A lysine on a loop of the target reaches out to form a salt bridge with the starting nanobody. It sits just beyond a helix that ends in an isoleucine and a phenylalanine, which offer a hydrophobic patch beside the charge. The target is a threonyl/alanyl tRNA synthetase SAD domain-containing protein from Parabasalia, possibly just one domain of it. All structures and binding outcomes here are computed, and none has been measured.

The target sequence is: MSHKNYDPPMHTTEHILNRTMDNIFKCGRSIGTHLEKKKSKCDYPLNRDLTPEEKKLIENTVNGVLAKNLEVKAIFLPPAEAAKLVDISKLPEGATDADIRIIQIGDYDNCACIGPHVAKTGDIKGRFKITSTSLEQNGICRIRWTCK

The starting nanobody is: DVQLVESGGGLVQPGGSLRLSCAASGRTLSNYDTGWFRQAPGKAREFVVAIFSGGGTVDAVSLEGRFTISRDNAKNTVYLQINSLRPEDTAVYYCASDRRYYGGSILDPEAYAYWGQGTLVTVSS

Predicted complex (target, then binder):
Amino acid sequence: MSHKNYDPPMHTTEHILNRTMDNIFKCGRSIGTHLEKKKSKCDYPLNRDLTPEEKKLIENTVNGVLAKNLEVKAIFLPPAEAAKLVDISKLPEGATDADIRIIQIGDYDNCACIGPHVAKTGDIKGRFKITSTSLEQNGICRIRWTCK
Amino acid sequence: DVQLVESGGGLVQPGGSLRLSCAASGRTLSNYDTGWFRQAPGKAREFVVAIFSGGGTVDAVSLEGRFTISRDNAKNTVYLQINSLRPEDTAVYYCASDRRYYGGSILDPEAYAYWGQGTLVTVSS
């Protein structure tokens, strides 16, 4: 999916949220992302909504990672080496004919990604906050969030 | 077979610090999520902090950052550093590992396959 015009602070925050969600729930990264400068949403196949304690854990964790001022680097690796860091099986056909761009956020996350990001997580001046969650059709948990 | 052995518990004064250890055998802890839970008398076992196989950590918001987890891969051991101890931190502390996907989050004790026997921390004036 295209990331070409994502706001860099929101896009980097979305990567941190994805790693955080996969860590806490083993649910993988978002399967439906919409990023706007003032609000965003991500979709996860949890088959349930989140509890208040889970929402607080997610917020605390994402904001903790942001506060570490981690470096955000783009590296380019051949597909065989990229596969050691990220799942390349879901990339579009033909994407593995060349080096794969991987966004590294310190030692916290690696993600194949072509969109813009900040240089360091401390450059993101807002606080991550979950504004609502809901259980959607087909077992999708939608997280709506801001980083103001 | 998998064994997790906690150590380092004991009697500590309020405001003190303590470091607990969880040594594992039969399993390489860096391949799995490992968490610390605690259980005070008459209460349910509650989540304290966890380290993921990938190295990231999460901690319970209610504990105000006083609990820090770390892992020494060479010793196959996970540590819990507890600072600014309070009487309400008195509990048996348990190490748990090998988080199952089914039905649970990192917070859920039932999501973990293996448990240690626990180590008692007592905070008294």
């Amino acid at each position: 999916m295209s990331h070409k015009n994502y706001d860099p602070p929101m896009h980097t925050t979305e990567h941190i949220l994805n790693r955080t969600m996969d860590n806490i729930f083993k649910c993988g990264r978002s399967i439906g992302t919409h990023l706007e400068k003032k609000k965003s949403k991500c979709d996860y196949p949890l088959n349930r909504d989140l509890t208040p304690e889970e929402k607080k854990l997610i917020e605390n964790t994402v904001n903790g990672v942001l506060a570490k001022n981690l470096e955000v680097k783009a590296i380019f690796l051949p597909p065989a080496e990229a596969a050691k860091l990220v799942d390349i099986s879901k990339l579009p056909e033909g994407a593995t004919d060349a080096d794969i761009r991987i966004i590294q956020i310190g030692d916290y996350d690696n993600c194949a990604c072509i969109g813009p990001h900040v240089a360091k997580t401390g450059d993101i001046k807002g606080r991550f906050k979950i504004t609502s969650t809901s259980l959607e059709q087909n077992g999708i948990c939608r997280i709506r969030w801001t980083c103001k | 077979d998998v064994q997790l052995v906690e150590s380092g518990g004991g009697l500590v004064q309020p405001g003190g610090s303590l470091r607990l250890s969880c040594a594992a055998s039969g399993r390489t802890l860096s391949n799995y999520d490992t968490g610390w839970f605690r259980q005070a008398p008459g209460k349910a076992r509650e989540f304290v902090v966890a380290i993921f196989s990938g190295g990231g950590t999460v901690d319970a918001v209610s504990l105000e950052g006083r609990f820090t987890i770390s892992r020494d891969n060479a010793k196959n051991t996970v540590y819990l550093q507890i600072n600014s101890l309070r009487p309400e931190d008195t509990a048996v502390y348990y190490c748990a590992s090998d988080r199952r996907y089914y039905g649970g989050s990192i917070l859920d004790p039932e999501a973990y396959a293996y448990w240690g026997q626990g180590t008692l921390v007592t905070v008294s004036s």

Numbering runs sequentially along each chain, without an antibody scheme. In the starting model, Asp33 in the binder's CDR1 loop pairs with target Lys26. Phe52 in CDR2 rests against target Asn23 and Ile24, while binder Val58, Asp59 and Val61 meet a second helical stretch. CDR3 contributes Arg99, Ser105, Ile106 and Leu107. Each candidate is compared with the parent sequence, meaning the best design so far.

## Candidate 1: Phe52Arg/Arg99Gln

Phe52Arg/Arg99Gln gives a large predicted loss. In the parent, Phe52 covers target Asn23 and Ile24, and Arg99 hydrogen bonds to their backbone. The candidate puts a charge in place of the aromatic ring and shortens the hydrogen bond donor, and it cannot be placed reliably on the target. Either substitution could be responsible, and neither is kept.

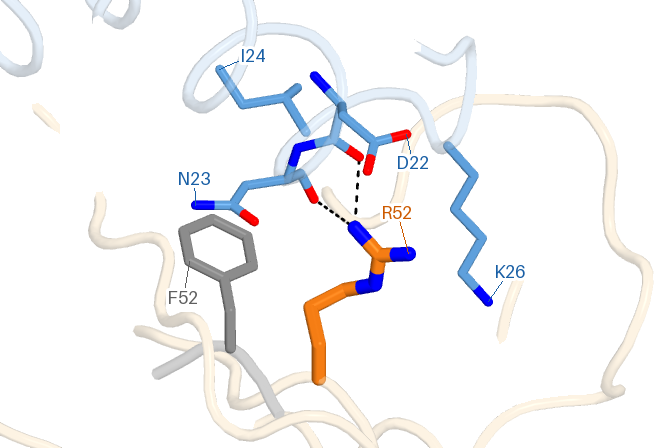
Phe52Arg near target Asp22, Asn23, Ile24 and Lys26, with the old side chain in gray, the new one in orange and target residues in blue. Each close-up shows one of several predicted models, with close polar atoms joined by dashes; the text counts only contacts that most of the models share.

## Candidate 2: Ser105Gln/Leu107Ile

Ser105Gln/Leu107Ile is far inferior by the score. Ser105 normally sits against target Phe25 and hydrogen bonds to Glu54, while Leu107 lies along target Glu53, Glu54 and Leu57. No dependable complex emerges for the candidate. Glutamine may be too long, or isoleucine's branch near the backbone may fit the helix poorly, and the pair is dropped.

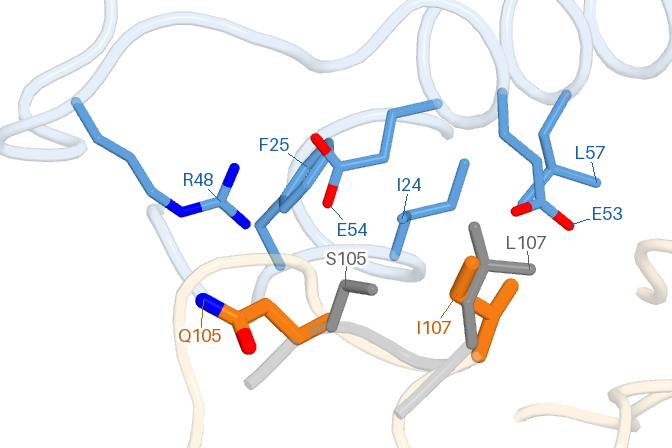
Ser105Gln/Leu107Ile laid onto the parent's pose, with target Ile24, Phe25, Arg48, Glu53, Glu54 and Leu57.

## Candidate 3: Tyr101Ser

Tyr101Ser is predicted to strengthen binding and becomes the parent sequence. This CDR3 tyrosine has no consistent contact with the target, and serine only grazes target Phe25 and Lys26. Binder Phe52 also slips away from target Ile24. The contacts do not explain the gain, though a smaller residue might let the loop settle more easily.

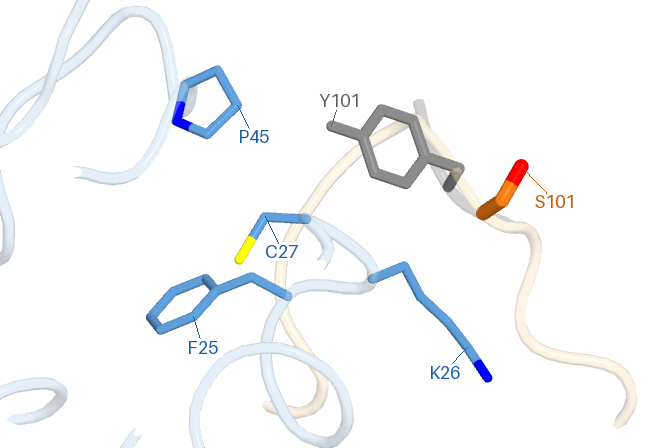
Tyr101Ser with target Phe25, Lys26, Cys27 and Pro45.

## Candidate 4: Asp33Glu

With Asp33Glu, predicted affinity is about the same, so aspartate stays. Glutamate preserves the negative charge but adds a methylene, and the salt bridge to target Lys26 gives way to faint contact with Asn23 and Lys26. Binder Val58 also loses touch with target Thr61. The salt bridge appears to be dispensable in this setting.

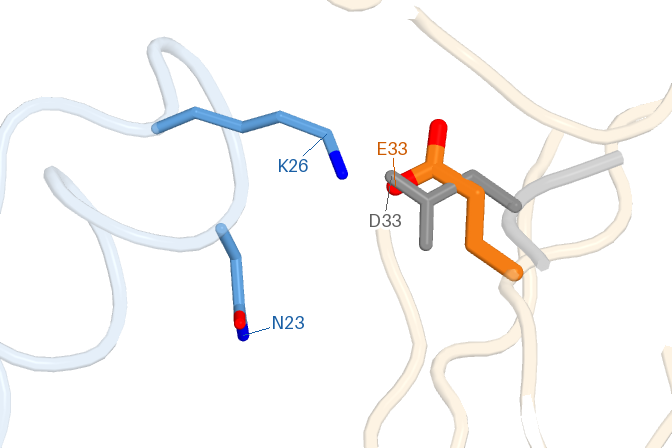
Asp33Glu beside target Asn23 and Lys26.

## Candidate 5: Ser105Gly

Ser105Gly underperforms in silico and is set aside. Removing the side chain costs the hydrogen bond to target Glu54 and the snug fit against Phe25, leaving light contact with Ile24, Phe25 and Arg48. Binder Arg99 also releases the backbone of target Asn23 and Ile24. Binder Phe52 and Val58 gain contact with target Ile24, and the Gly104 backbone bonds to target Arg48, but these additions apparently fail to compensate.

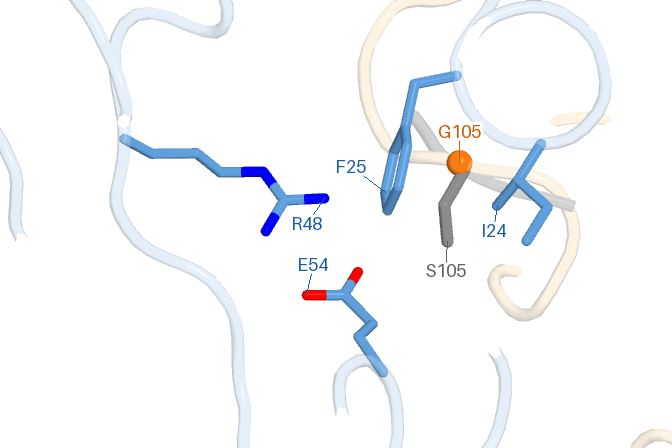
Ser105Gly among target Ile24, Phe25, Arg48 and Glu54.

## Candidate 6: Ser105Val

Predicted affinity is far lower with Ser105Val, and the parent stands. Valine has no hydroxyl to offer target Glu54, and it brings branched bulk to the spot where serine meets target Phe25. Since glycine does less harm, crowding may add to the cost of the missing hydrogen bond, although the modelled complex is too uncertain to show this.

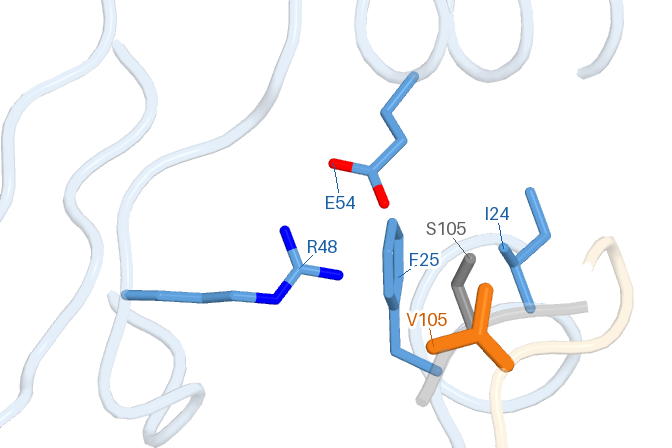
Ser105Val with target Ile24, Phe25, Arg48 and Glu54.

## Candidate 7: Phe52Asn

Phe52Asn is predicted to weaken binding greatly and is discarded. In this parent the ring lies against target Asn23, whereas the asparagine variant finds no convincing binding position. This single substitution suggests that the end of the target helix needs a broad nonpolar surface, which a small amide cannot supply.

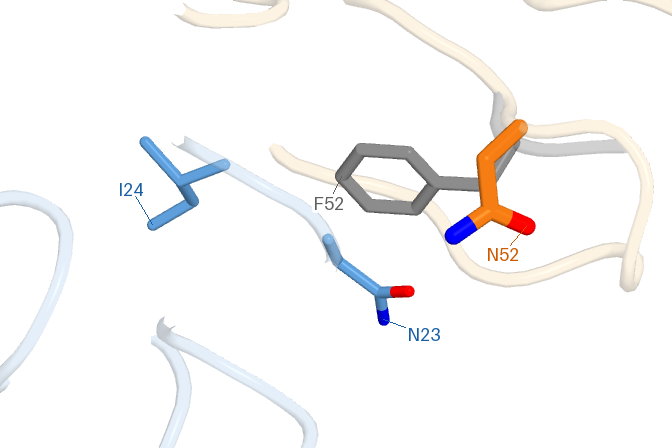
Phe52Asn laid onto the parent's pose, beside target Asn23 and Ile24.

## Candidate 8: Gly104Arg

Gly104Arg outperforms the parent in silico and is carried forward. Glycine makes no lasting contact here, but arginine hydrogen bonds to the backbone of target Asn23 and Ile24, pairs its own backbone with that of Phe25, and leans against Lys26 despite their like charges. It takes over the bonds that binder Arg99 gives up, while Phe52 returns to target Ile24. Exposed carbonyls at the end of a helix are natural partners for arginine, which may contribute to the gain.

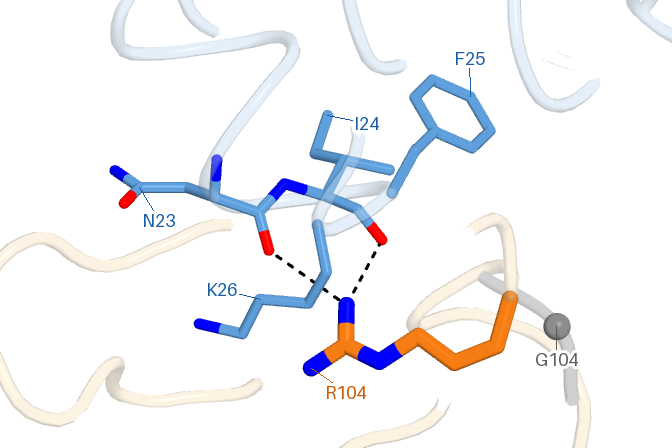
Gly104Arg alongside target Asn23, Ile24, Phe25 and Lys26.

## Candidate 9: Arg104Glu/Leu107Phe

Arg104Glu/Leu107Phe brings a steep predicted loss and is not kept. Glutamate might seem a good match for target Lys26, but its side chain cannot donate arginine's hydrogen bonds to the target backbone. Phenylalanine, meanwhile, puts a rigid ring where leucine fits against target Glu53, Glu54 and Leu57. The candidate has no trustworthy docked structure, and the two effects cannot be separated.

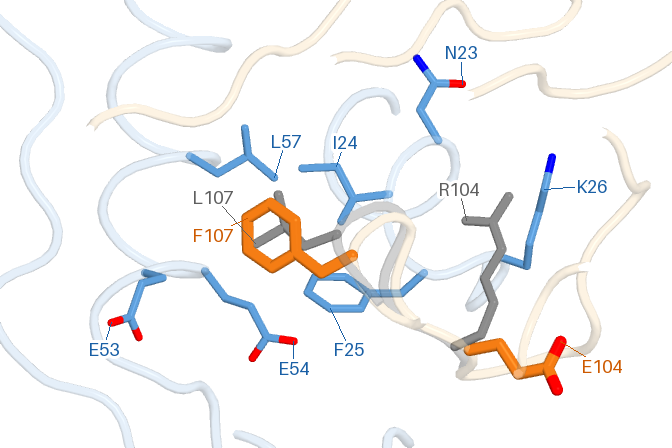
Arg104Glu/Leu107Phe with target Asn23 through Lys26, Glu53, Glu54 and Leu57.

## Candidate 10: Ile106Thr/Leu107Tyr

Ile106Thr/Leu107Tyr underperforms badly in silico, leaving the parent in place. Ile106 holds target Ile24 through both side chain packing and a hydrogen bond between backbones, and Leu107 covers the helix around target Leu57. Threonine offers less hydrophobic surface, and tyrosine adds bulk and a hydroxyl. Either might disrupt this patch, but the variant's placement is too doubtful to interpret.

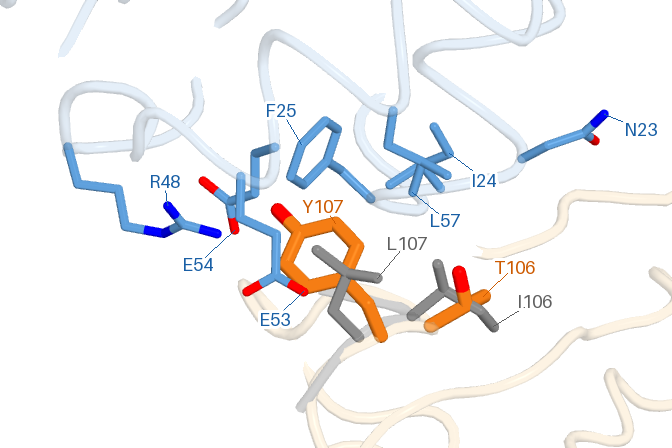
Ile106Thr/Leu107Tyr laid onto the parent's pose, with target residues including Ile24, Phe25, Glu54 and Leu57.

## Candidate 11: Gly54Asn/Gly56Ser

Gly54Asn/Gly56Ser is superior by the score and becomes the new parent sequence. Neither CDR2 glycine engages the target consistently. Now Asn54 hydrogen bonds to target Asn23, and Ser56 rests against target Tyr108. Binder Arg99 also recovers its bonds to the backbone of target Asn23 and Ile24. Small polar side chains seem to extend the interface without crowding it, though the credit belongs to the pair.

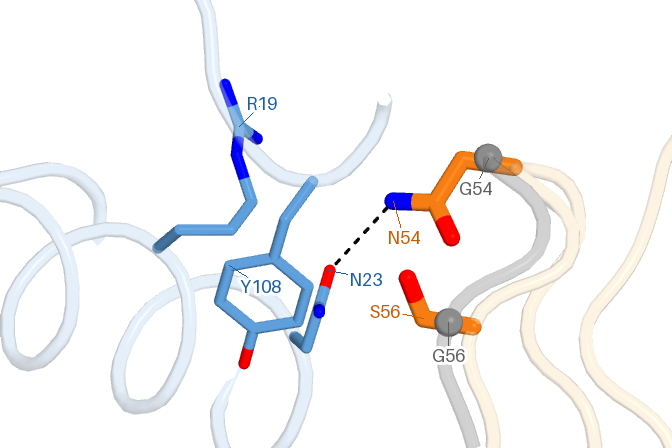
Gly54Asn/Gly56Ser near target Arg19, Asn23 and Tyr108.

## Candidate 12: Asp33Thr

Asp33Thr is level with the parent by the score and is not adopted. Threonine hydrogen bonds to target Lys26, and binder Asp98 takes over the salt bridge. Binder Asn54 switches from target Asn23 to the backbone of Tyr108, Ser56 picks up target Asn23, and Arg99 loses its bonds to the target backbone. This polar network seems able to exchange partners at little cost.

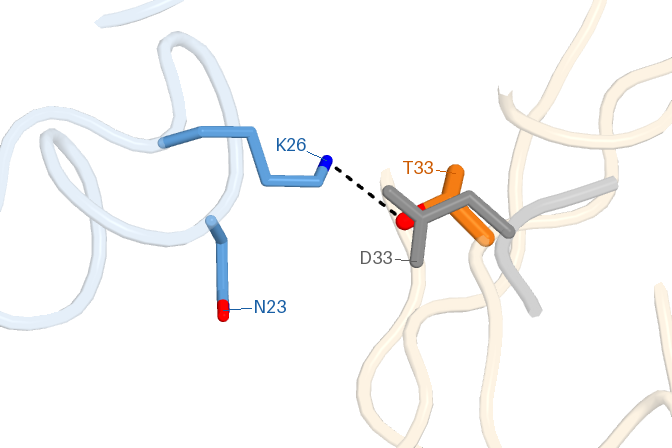
Asp33Thr next to target Asn23 and Lys26.

## Candidate 13: Ser105Gly

On the present parent, Ser105Gly leaves predicted affinity essentially unchanged, and serine is retained. Glycine again gives up the hydrogen bond to target Glu54 and the close fit against Phe25, while the backbone of binder Arg104 gains a bond to target Arg48. The same substitution is a predicted loss in candidate 5, so the intervening changes may have reduced the design's reliance on serine.

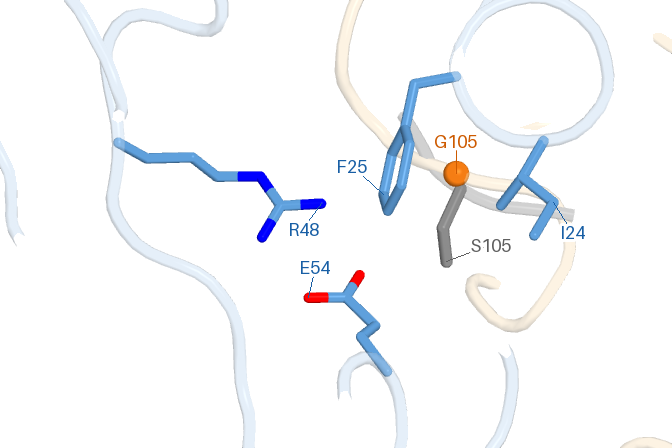
Ser105Gly surrounded by target Ile24, Phe25, Arg48 and Glu54.

## Candidate 14: Ser101Ile

Ser101Ile yields neither a predicted gain nor a loss, so the parent stands. Serine has no regular target partner in this parent, and isoleucine merely brushes target Phe25 and Lys26, leaving its hydrophobic surface little to do. Binder Arg99 again loses its bonds to the target backbone without an evident penalty.

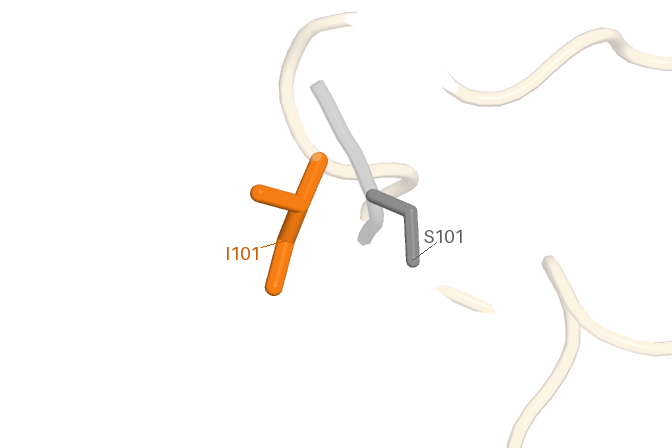
Ser101Ile, with no target residue near enough to draw.

## Candidate 15: Val58His

Val58His is predicted to weaken binding sharply and is rejected. Histidine still touches target Thr61, as valine does, but its CDR2 neighbors suffer: Phe52 leaves target Ile24, and Asn54 loses its hydrogen bond to target Asn23. The larger, more polar ring may shift the loop even while preserving its own contact.

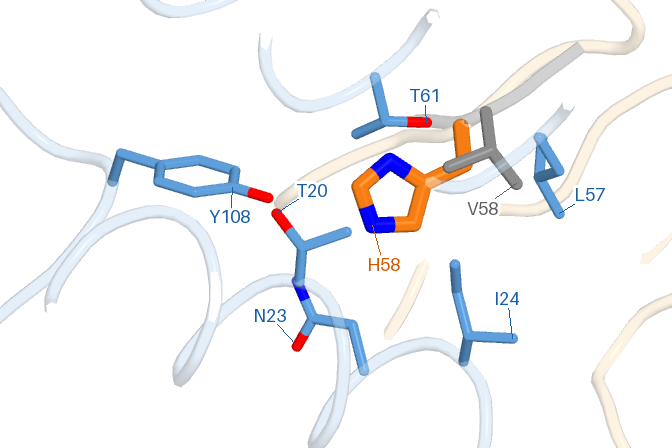
Val58His among target Thr20, Asn23, Ile24, Leu57, Thr61 and Tyr108.

## Candidate 16: Arg104Gly

Arg104Gly is inferior by the score, so arginine stays. In this parent, Arg104 only skims target Ile24, Phe25 and Arg48, and glycine keeps just a trace of contact with Ile24. However, the backbone of binder Gly103 loses its bond to target Arg48, and Ser105 no longer nestles against target Glu54. Arginine may therefore help by shaping CDR3, which another glycine would leave more flexible.

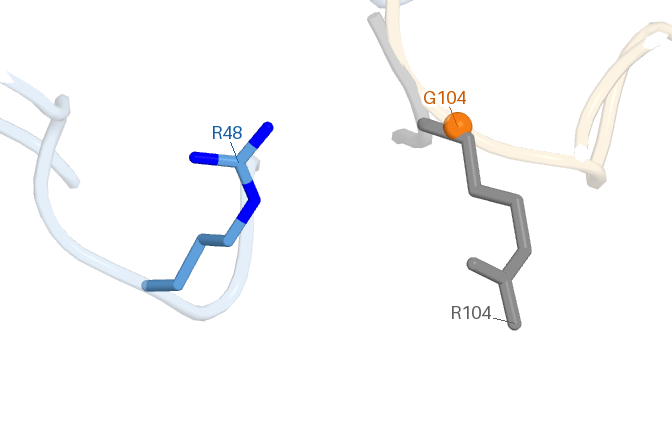
Arg104Gly near target Arg48.

## Candidate 17: Ser53Lys/Arg100Gly

Predicted affinity is lower for Ser53Lys/Arg100Gly, and both substitutions are dropped. Neither position 53 in CDR2 nor position 100 in CDR3 holds a stable target contact before or after, so the contacts offer no explanation. An indirect effect on loop shape is possible.

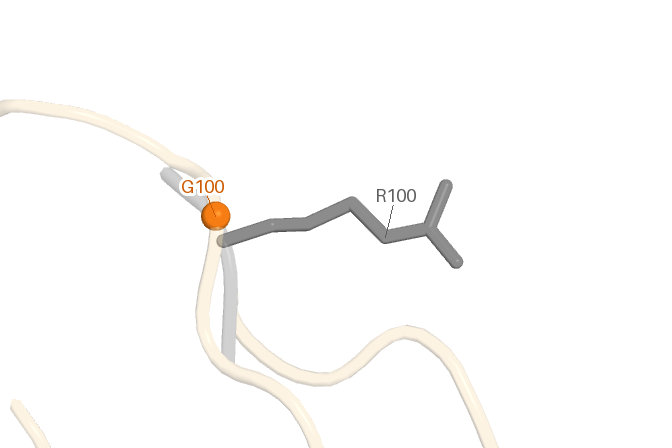
Arg100Gly, with no target residue close enough to appear.

## Candidate 18: Phe52Leu/Gly103Thr

Phe52Leu/Gly103Thr produces a large predicted loss and is not carried forward. Leucine reaches target Asn23 but misses Ile24. The Gly103 backbone bonds to target Arg48 and the backbone of Phe25, whereas threonine makes no persistent contact, perhaps because it cannot adopt glycine's backbone angles. Binder Val58 also leaves target Thr61, and Arg99 releases the target backbone. Either substitution, or both, could drive the decline.

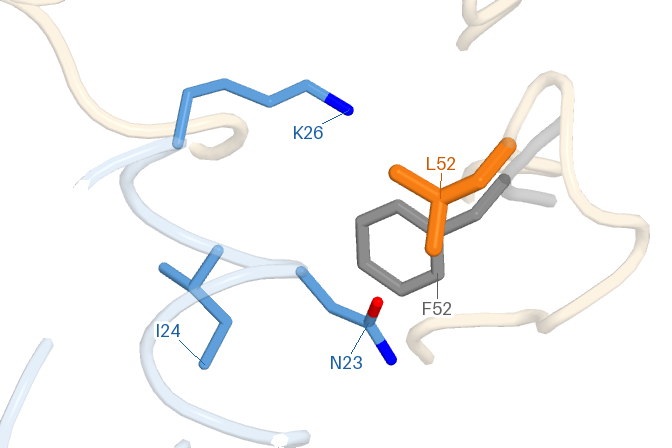
Phe52Leu beside target Asn23, Ile24 and Lys26.

## What this target wants

The best design is candidate 11, which carries Gly54Asn/Gly56Ser/Tyr101Ser/Gly104Arg. Its predicted affinity is far higher than that of the starting nanobody, and its interface is modelled with confidence.

Its sequence is: DVQLVESGGGLVQPGGSLRLSCAASGRTLSNYDTGWFRQAPGKAREFVVAIFSNGSTVDAVSLEGRFTISRDNAKNTVYLQINSLRPEDTAVYYCASDRRSYGRSILDPEAYAYWGQGTLVTVSS

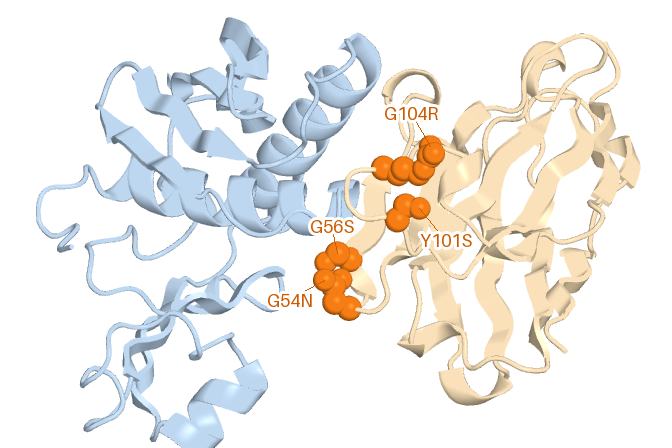
The whole final complex, with the target in pale blue, the binder in pale orange and side chains that differ from the start as orange spheres.

The predictions favor a binder that covers the helix end at target Asn23, Ile24 and Phe25 and lies along the helical stretch from Glu53 to Thr61. In CDR2, that means an aromatic Phe52 and a compact, nonpolar Val58, each supported by a single substitution. The small polar pair Asn54 and Ser56 extends this surface to target Asn23 and Tyr108.

In CDR3, the predictions favor serine or isoleucine over tyrosine at 101, arginine over glycine at 104, and a very small residue at 105, where serine is more dependable than glycine. Flexible Gly103 and aliphatic Ile106 and Leu107 also look worth preserving, although they are only ever changed alongside another position.

There is more freedom around target Lys26: binder position 33 accepts glutamate or threonine, and the hydrogen bonds from Arg99 can lapse without a predicted loss. The changes to avoid are those that remove the ring at 52, add bulk at 58 or 105, or reshape the hydrophobic pair at 106 and 107.